Editing a minibinder against 2,5-dihydroxypyridine 5,6-dioxygenase

The target is bacterial 2,5-dihydroxypyridine 5,6-dioxygenase.

Target sequence: MSLKDNAKNILINCLDAKPEETVLVVTDDSRFLIGQAIYEAANELGCESLLLRMKERNVSGEEPPKAVSEAMKWADIVICPTAKSLTHTNARIGAVKNNARVATMPGITEAMFENGAMTADYSAVELLTEKVSQLLDHASTARLEKDDCILTLDLKERNGIRSPGVYRHPGESGNLPSGEAYIAPNENGSDGEMIIDGSMVGIGKLDSPLHVKIENGKVREITGEKSELLSILLENDNNATLGELGIGTNEKAILSGIILEDEKVFGTVHIAFGTNTSFGGTNKADCHMDGIILKPTLYLDDTLVIKEGIFVIS

Starting binder: DDDDDDDDDDDDDDFRRFRSDDSDESLQKFMANLDEELDEDGEKGGDFRSMRDFYQRLLQRYQRERE

Predicted structure:
């Protein structure tokens, strides 16, 4: 599949692009080929397609030039394949306030578009994500198993959140690639042990596992690959708090050490330490550090959802 | 013969502590991964400045561990 063919599918299925809508592609030097493919795909769908190429930002969250941010306010759809993220910029907020729908693609690669998470059937991603998020929404407990480790999480009175990567209505925004359902566990209600063996924020893709011991919702011991770096979590209880249980639903996502894609990997579970106030939690922290667990077994209440990395729900 | 130390006022020091001019490829890769996670963290309800400060401290630990 070409970059343009997959870009066309994303415009249709994730953004609900309609003929004669204005599509503004904001890209930089390193993502220009992806930006160009999206521009051409929008044009072929009959949209008013525009392409802005800017100098690459120095860090994620750095504002784009004023000319770019002003242009973003006046499109129906804004798509940002950029090396550094525009997600947390006033430019993106301003576009959303002006009723654009915005997909940010921080760190997007051609591989993601040709062979990875951007090649998913997002209708199928949406369906599975909805099913899993509803199970999370109704669950009182989660039990996560990996090898000999068991972690129990209290989910009472918390809502499952879906992130299928679909932004169909004015003012919606989010990242692509996507495909996950997640929940904020009760901050003092997680206990047990777990193995993190996929990837970990601060380390990347893991060559050998991390082991964590969690007591009353807080990680108290971390051992394994480069775990000394993670001792910073133990210095502050809010940073140590298990704040997220997430489930990857994108069949095309590939574990690579790029956390945005890694946590979408089909049949994986991730746990995150730190802040969760945007999705119904009460923990405000200085971090949000995800660890990806490969081939886990997951129960939500009495329902087996994932068995050794394989979804067993219909 | 050249004494140009007085003209440092125009340096954009906001990012000098985050970048190494004596690039260690491993360190630059580590920085890139932390930057991507900073973006993800903001979507989860974090304060952007405090998270940036946290990940800078994490980078400092990484540098010390390589000694």
């Amino acid at each position: 599949m070409s970059l343009k063919d997959n870009a066309k599918n994303i415009l249709i299925n994730c953004l609900d692009a309609k003929p004669e809508e204005t599509v503004l592609v904001v890209t930089d030097d390193s993502r220009f080929l992806i930006g160009q493919a999206i521009y051409e795909a929008a044009n072929e769908l009959g949209c008013e397609s525009l392409l802005l190429r800017m100098k690459e930002r120095n860090v994620s969250g750095e504002e784009p030039p004023k000319a770019v941010s002003e242009a973003m306010k006046w499109a129906d759809i804004v798509i940002c394949p950029t090396a550094k993220s525009l997600t947390h910029t006033n430019a993106r907020i301003g576009a959303v306030k002006n009723n654009a729908r915005v997909a940010t693609m921080p760190g997007i690669t051609e591989a993601m578009f040709e062979n990875g998470a951007m090649t998913a059937d997002y209708s199928a991603v949406e369906l599975l994500t909805e099913k899993v998020s509803q199970l999370l929404d109704h669950a009182s407990t989660a039990r996560l198993e990996k090898d000999d480790c068991i972690l129990t999480l209290d989910l009472k009175e918390r809502n499952g959140i879906r992130s299928p990567g679909v932004y169909r209505h004015p003012g919606e925004s989010g990242n692509l690639p996507s495909g996950e359902a997640y929940i904020a566990p009760n901050e003092n209600g997680s206990d047990g042990e777990m193995i993190i063996d996929g990837s970990m924020v601060g380390i990347g893709k893991l060559d050998s596992p991390l082991h964590v011991k969690i007591e009353n919702g807080k990680v108290r011991e971390i051992t394994g690959e480069k775990s000394e770096l993670l001792s910073i979590l133990l210095e502050n209880d809010n940073n140590a708090t298990l704040g997220e249980l997430g489930i990857g639903t994108n069949e095309k996502a590939i574990l690579s050490g790029i956390i945005l894609e890694d946590e979408k990997v089909f049949g994986t579970v991730h746990i995150a330490f730190g802040t969760n106030t945007s999705f119904g939690g009460t923990n405000k922290a200085d971090c949000h550090m995800d660890g990806i667990i490969l081939k886990p077994t997951l129960y939500l209440d009495d329902t087996l959802v994932i068995k050794e990395g394989i979804f067993v729900i219909s | 013969d050249d004494d140009d130390d007085d003209d440092d006022d125009d340096d954009d020091d906001d990012f000098r502590r985050f970048r190494s001019d004596d690039s260690d490829e491993s360190l630059q890769k580590f920085m890139a991964n932390l930057d991507e996670e900073l973006d993800e963290d903001g979507e989860k309800g974090g304060d952007f400045r405090s998270m940036r400060d946290f990940y800078q401290r994490l980078l400092q630990r990484y540098q010390r561990e390589r000694e």

All structures here are computer models, and every effect on binding is predicted from them rather than measured.

Trial 1 makes the edit D41->V in the binder's second helix, where D41 rests against target H288 and hydrogen bonds to its backbone. The edit is predicted to improve affinity, and the variant becomes the running best. Valine keeps the contact without the hydrogen bond, while binder F30 gains target L229 and binder N33 gains target G202. Shedding an acid beside an acidic part of the target may be what helps.

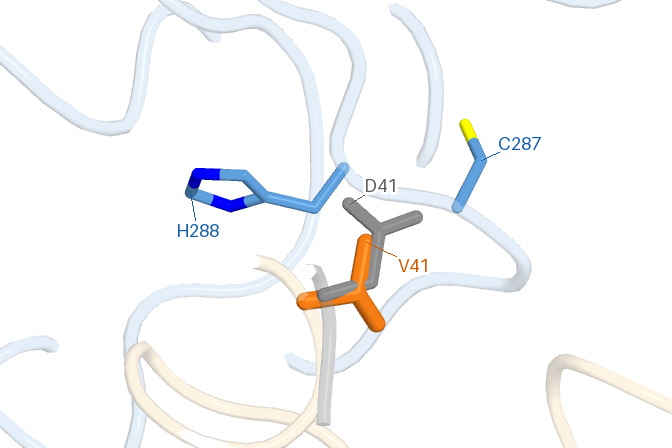
D41->V beside target C287 and H288, with the old side chain in gray, the new one in orange and target residues in blue. Throughout, dashed lines are the polar contacts of just the one model drawn; only those that persist from model to model count as bonds in the text.

Trial 2 tries R52->Y in the third helix, where R52 hydrogen bonds to the backbone of target S60. Against the running best, predicted binding is judged about equivalent, so the edit is left behind. Tyrosine leans on target V59 instead, and the pose shifts. The new packing may simply offset what is lost.

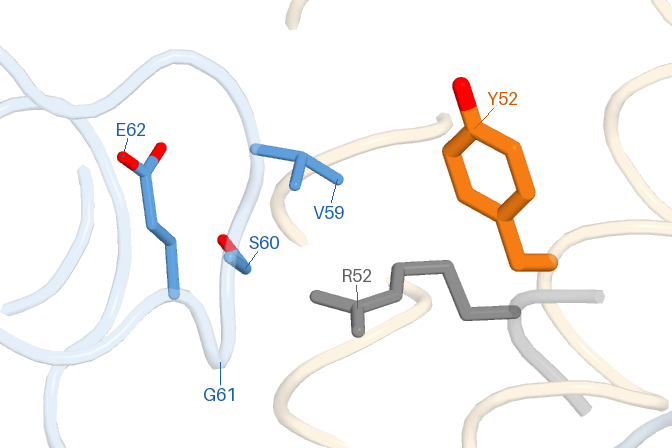
R52->Y with target V59, S60, G61 and E62.

Trial 3 makes L38->Y in the second helix, replacing a leucine that only grazes target H88. The computed result is a gain in binding, and the edit joins the running best. In a shifted pose, tyrosine lies against target S60, G61, S85 and H88 and hydrogen bonds to the H88 backbone. A broad ring with a polar tip probably suits this polar loop surface better than leucine does.

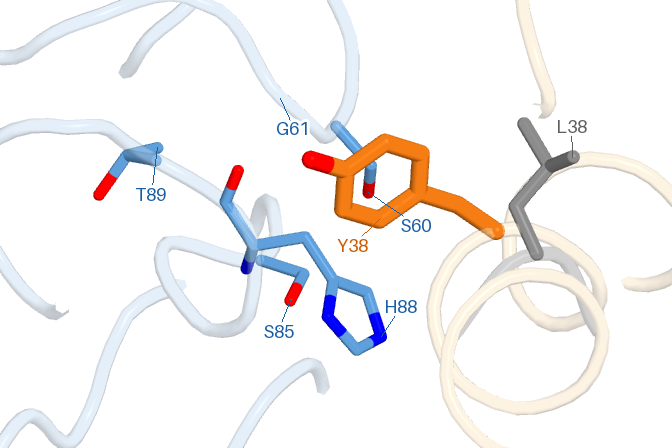
L38->Y with target S60, G61, S85 and H88.

Trial 4 pairs D3->S with E43->M. Binder D3 sits in a loop with no lasting target contact, while E43, in the second helix, hydrogen bonds through its backbone to target H88 and S278. Interaction with the target is expected to be essentially unaffected, and neither edit is kept. The pose shifts, S3 stays unengaged, and methionine touches target N175, keeping the S278 bond but not the one to H88. The side chain at 43 may matter little.

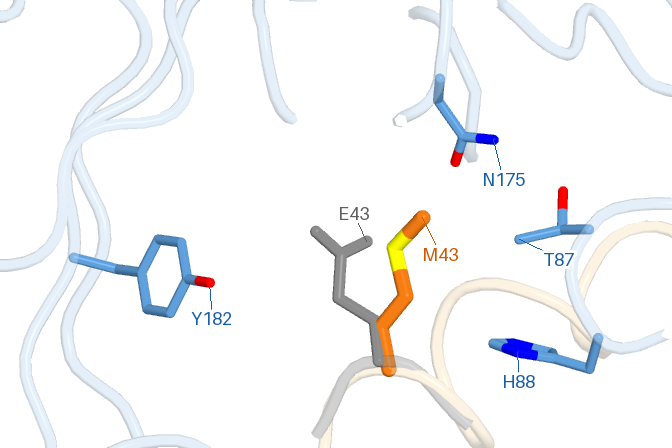
E43->M with target T87, H88, N175 and Y182.

Trial 5 combines E40->D, K44->R and L58->I. In the second helix, E40 sits near the like charges of target E244, E263 and D290, while K44 forms a salt bridge with target E244 and lies along Y182, F279 and H288. In the third, L58 touches target L229. The model suggests this binder may well bind more avidly, and all three edits enter the running best.

Arginine now bridges target E180, E244 and E263 and hydrogen bonds to Y182. Isoleucine meets target I232 and L233, and D40 remains among acids. Arginine's broad, charged head is a plausible fit for the acidic cluster, but the credit belongs to the three edits together.

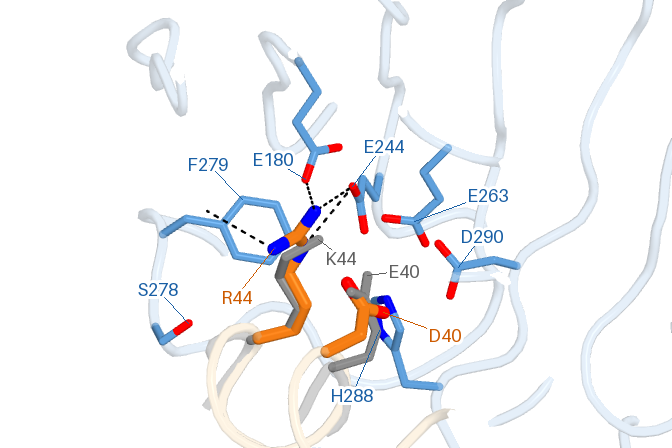
K44->R and E40->D with target E180, E244, E263, F279, H288 and D290.

Trial 6 pairs R16->L with G42->K. Binder R16, in the first helix, has no stable target contact, and G42, in the second, just brushes target H88. The pair is predicted to weaken affinity and is discarded. L16 stays unengaged and lysine settles against H88, but binder F30 loses target L229 and binder N33 loses target G202. A long side chain at 42 might disturb the helix's seating, though either edit could be responsible.

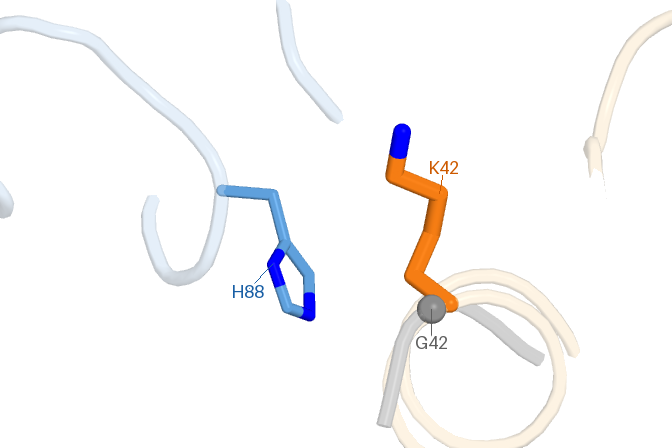
G42->K beside target H88.

Trial 7 makes S26->E and Q63->L. Binder S26, in the second helix, is at the edge of contact with target K226, and Q63, in the third, has no steady partner. Modelled binding is judged better than that of the running best, so both edits carry forward. Glutamate forms a salt bridge with K226, while L63 remains unengaged. The charge pair is the likelier explanation, although it is not tested alone and salt bridges to target K84 and E235 disappear.

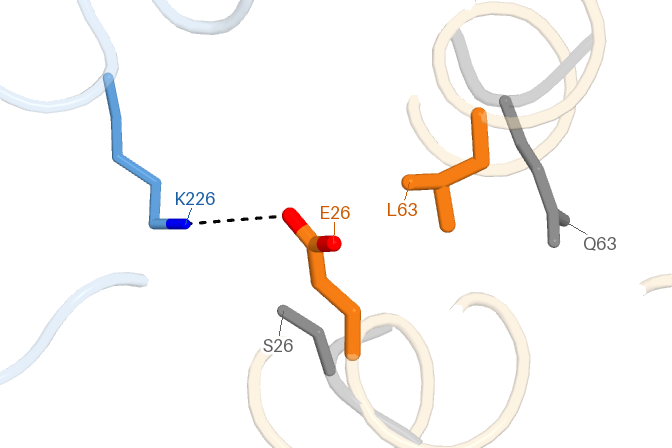
The S26->E and Q63->L variant near target K226.

Trial 8 tries D39->P in the second helix. D39 hydrogen bonds to target S85, T87 and N175 with its side chain, and to H88 with its backbone. The predicted result is a large loss in binding, and D39 stays. The model cannot place this variant reliably, so there are no new contacts to read. Proline lacks both a polar side chain and a backbone NH, and it tends to distort helices, any of which could explain the loss.

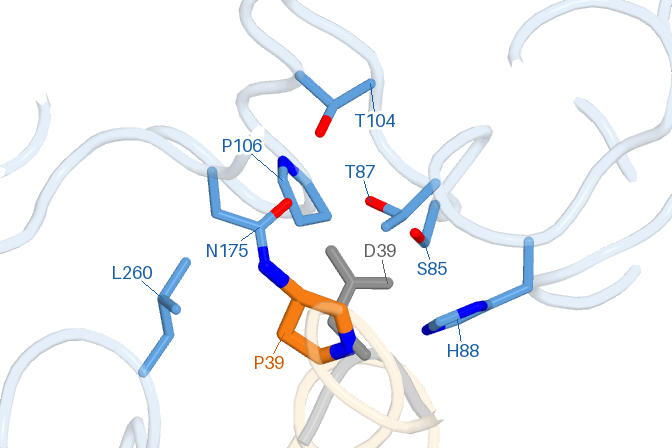
D39->P with target S85, T87, H88 and N175.

Trial 9 makes E37->N in the second helix, where E37 touches target V201 and sits near the like charge of D290. The interaction is expected to be about as favourable as before, and the running best stands. Asparagine keeps V201, adds target I259 and hydrogen bonds to the backbone of target H288. The lack of a gain suggests that the repulsion costs little.

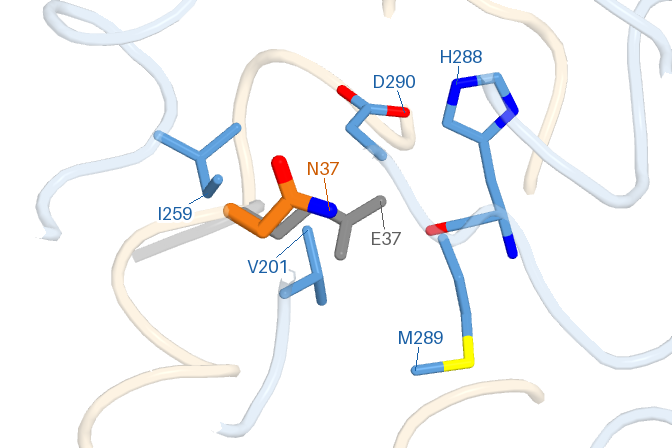
E37->N with target V201, I259, H288 and D290.

Trial 10 tries Y38->K, replacing the ring that covers target S60, G61, S85 and H88. By prediction, the binder may well bind less avidly, so tyrosine is retained. Lysine reaches S60, G61 and H88 but misses S85. Together with the earlier leucine, this suggests that a slimmer side chain covers these loops less well than the ring.

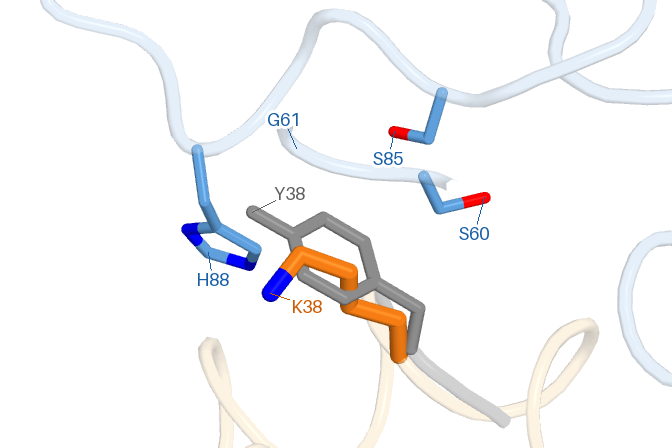
Y38->K with target S60, G61, S85 and H88.

Trial 11 makes F30->L in the second helix, where F30 spans target G202 and L229. The edit is predicted to weaken affinity sharply and is dropped. Leucine keeps only G202, while binder N33 loses its bond to target G257 and binder R44 its salt bridge with target E263. Leucine is hydrophobic too, so phenylalanine's size and flat shape are probably what count.

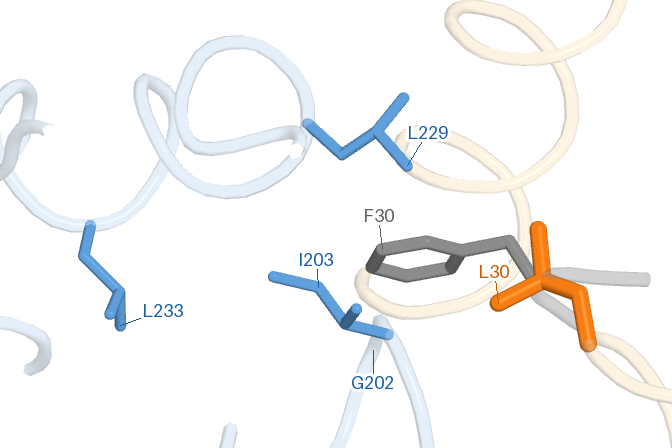
F30->L with target G202, I203, L229 and L233.

Trial 12 pairs G42->K with M51->Y. Binder G42 skims target H88, and M51, in the third helix, nestles against target T275, D286, C287 and H288. Computed binding is judged worse, and the running best is unchanged. Tyrosine hydrogen bonds to target T275 and the A285 backbone, and lysine meets H88, but binder D39 loses its backbone bond to H88. Crowding by lysine could outweigh the new bonds, though tyrosine may itself fit poorly.

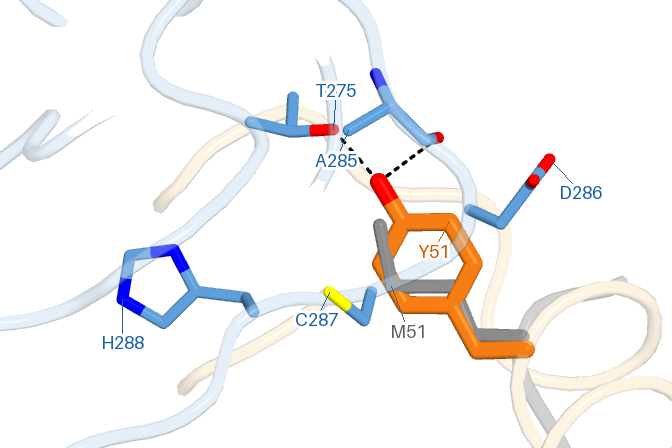
M51->Y with target T275, A285, D286, C287 and H288.

Trial 13 combines S23->L and E37->N in the second helix. S23 makes no consistent target contact, and E37 lies against target V201, near D290. The predicted result is parity in binding with the running best, and neither edit is adopted. L23 finds no partner, while asparagine again touches V201 and bonds to the backbone of target H288. Position 37 seems to accept either polar residue.

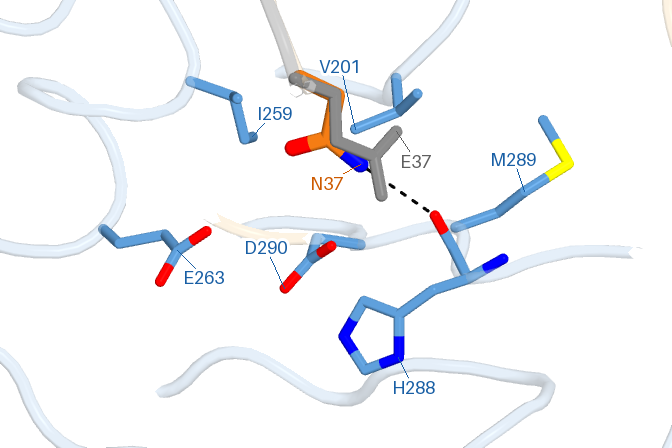
E37->N with target V201, I259, H288 and D290.

Trial 14 makes R16->L, D22->L and G42->K. Neither R16 in the first helix nor D22 in the second holds a target contact, and G42 lightly meets target H88. Binding is expected to be strongly disfavoured, so the set is rejected. L16 stays unengaged, L22 reaches target L229 and lysine touches H88. Meanwhile binder D39 loses its backbone bond to H88, and binder M51 loses target D286 and H288. Lysine at 42 now recurs in three losing variants, which makes it a suspect without isolating it.

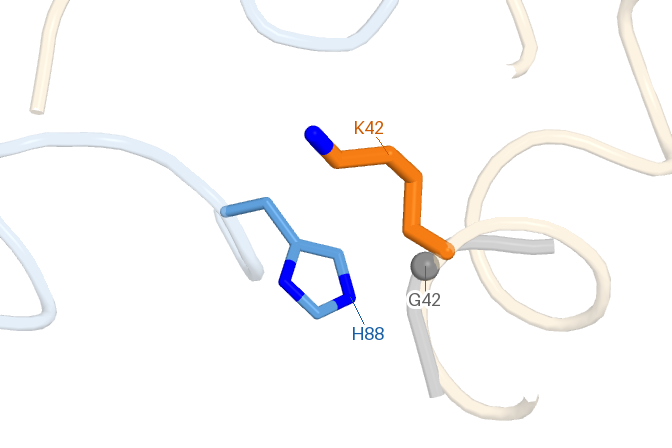
G42->K next to target H88.

Trial 15 tries E37->F, replacing the glutamate beside target V201 and D290. The model suggests the binder may well bind far less avidly, and E37 remains. Phenylalanine touches target V201 and I259, but binder F30 loses target L229 and binder N33 loses target G202. Asparagine also removes the charge and is tolerated, so the ring's bulk or lack of polarity is the likelier problem.

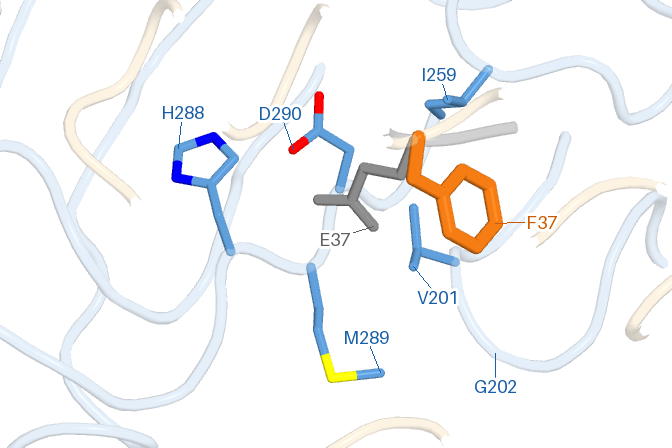
E37->F with target V201, G202, I259 and D290.

Trial 16 combines E37->L, D39->L and R61->K. Binder E37 touches target V201, D39 bonds to target S85, T87, H88 and N175, and R61, in the third helix, scarcely reaches target I232. The set is predicted to weaken affinity greatly and is not kept. No dependable pose emerges. Losing the side-chain hydrogen bonds of D39 would fit the proline result, but the other edits may contribute.

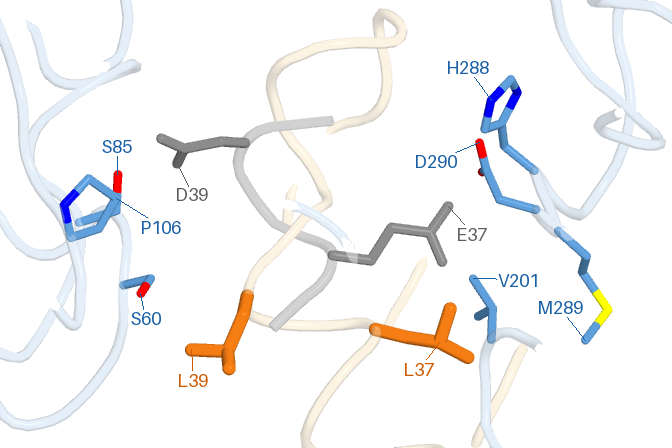
D39->L and E37->L, overlaid on the earlier design's pose, with target S60, S85, V201, H288 and D290.

The overall best is the design from trial 7, carrying S26->E, L38->Y, E40->D, D41->V, K44->R, L58->I and Q63->L. Its modelled interface is confident, and it is predicted to bind far better than the start.

Final binder: DDDDDDDDDDDDDDFRRFRSDDSDEELQKFMANLDEEYDDVGERGGDFRSMRDFYQRILQRYLRERE

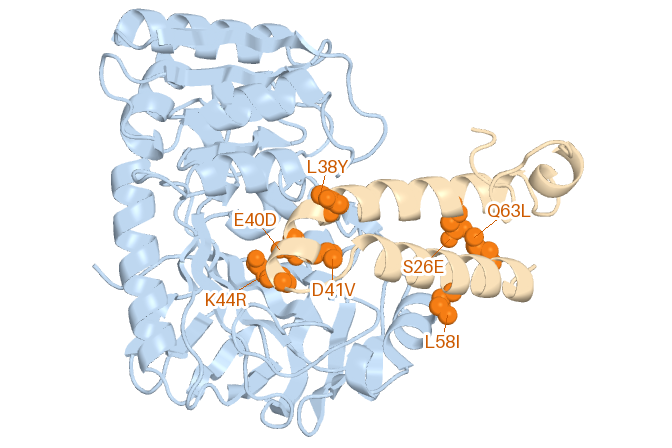
The final complex, with the target pale blue, the binder pale orange and side chains that differ from the start as orange spheres.

Against this target, the predictions favor an interface carried by the binder's second and third helices. In the second, they most clearly favor phenylalanine at 30, spanning target G202 and L229, tyrosine at 38 over the S60 and H88 loops, and aspartate at 39, bonding to target S85, T87 and N175. Valine is preferred to aspartate at 41. Arginine at 44, facing target E180, E244 and E263, and glutamate at 26, facing target K226, are supported as parts of combined edits. In the third helix, binder M51, F54, Y55, I58, L59 and Y62 lay largely hydrophobic side chains over target L229, I232, L233 and the stretch from D286 to M289, though none is tested alone.

The predictions also favor keeping binder position 37 polar and, more tentatively, leaving glycine at 42. They argue against shrinking the rings at 30 and 38, placing a bulky aromatic at 37, or giving up the hydrogen bonds at 39.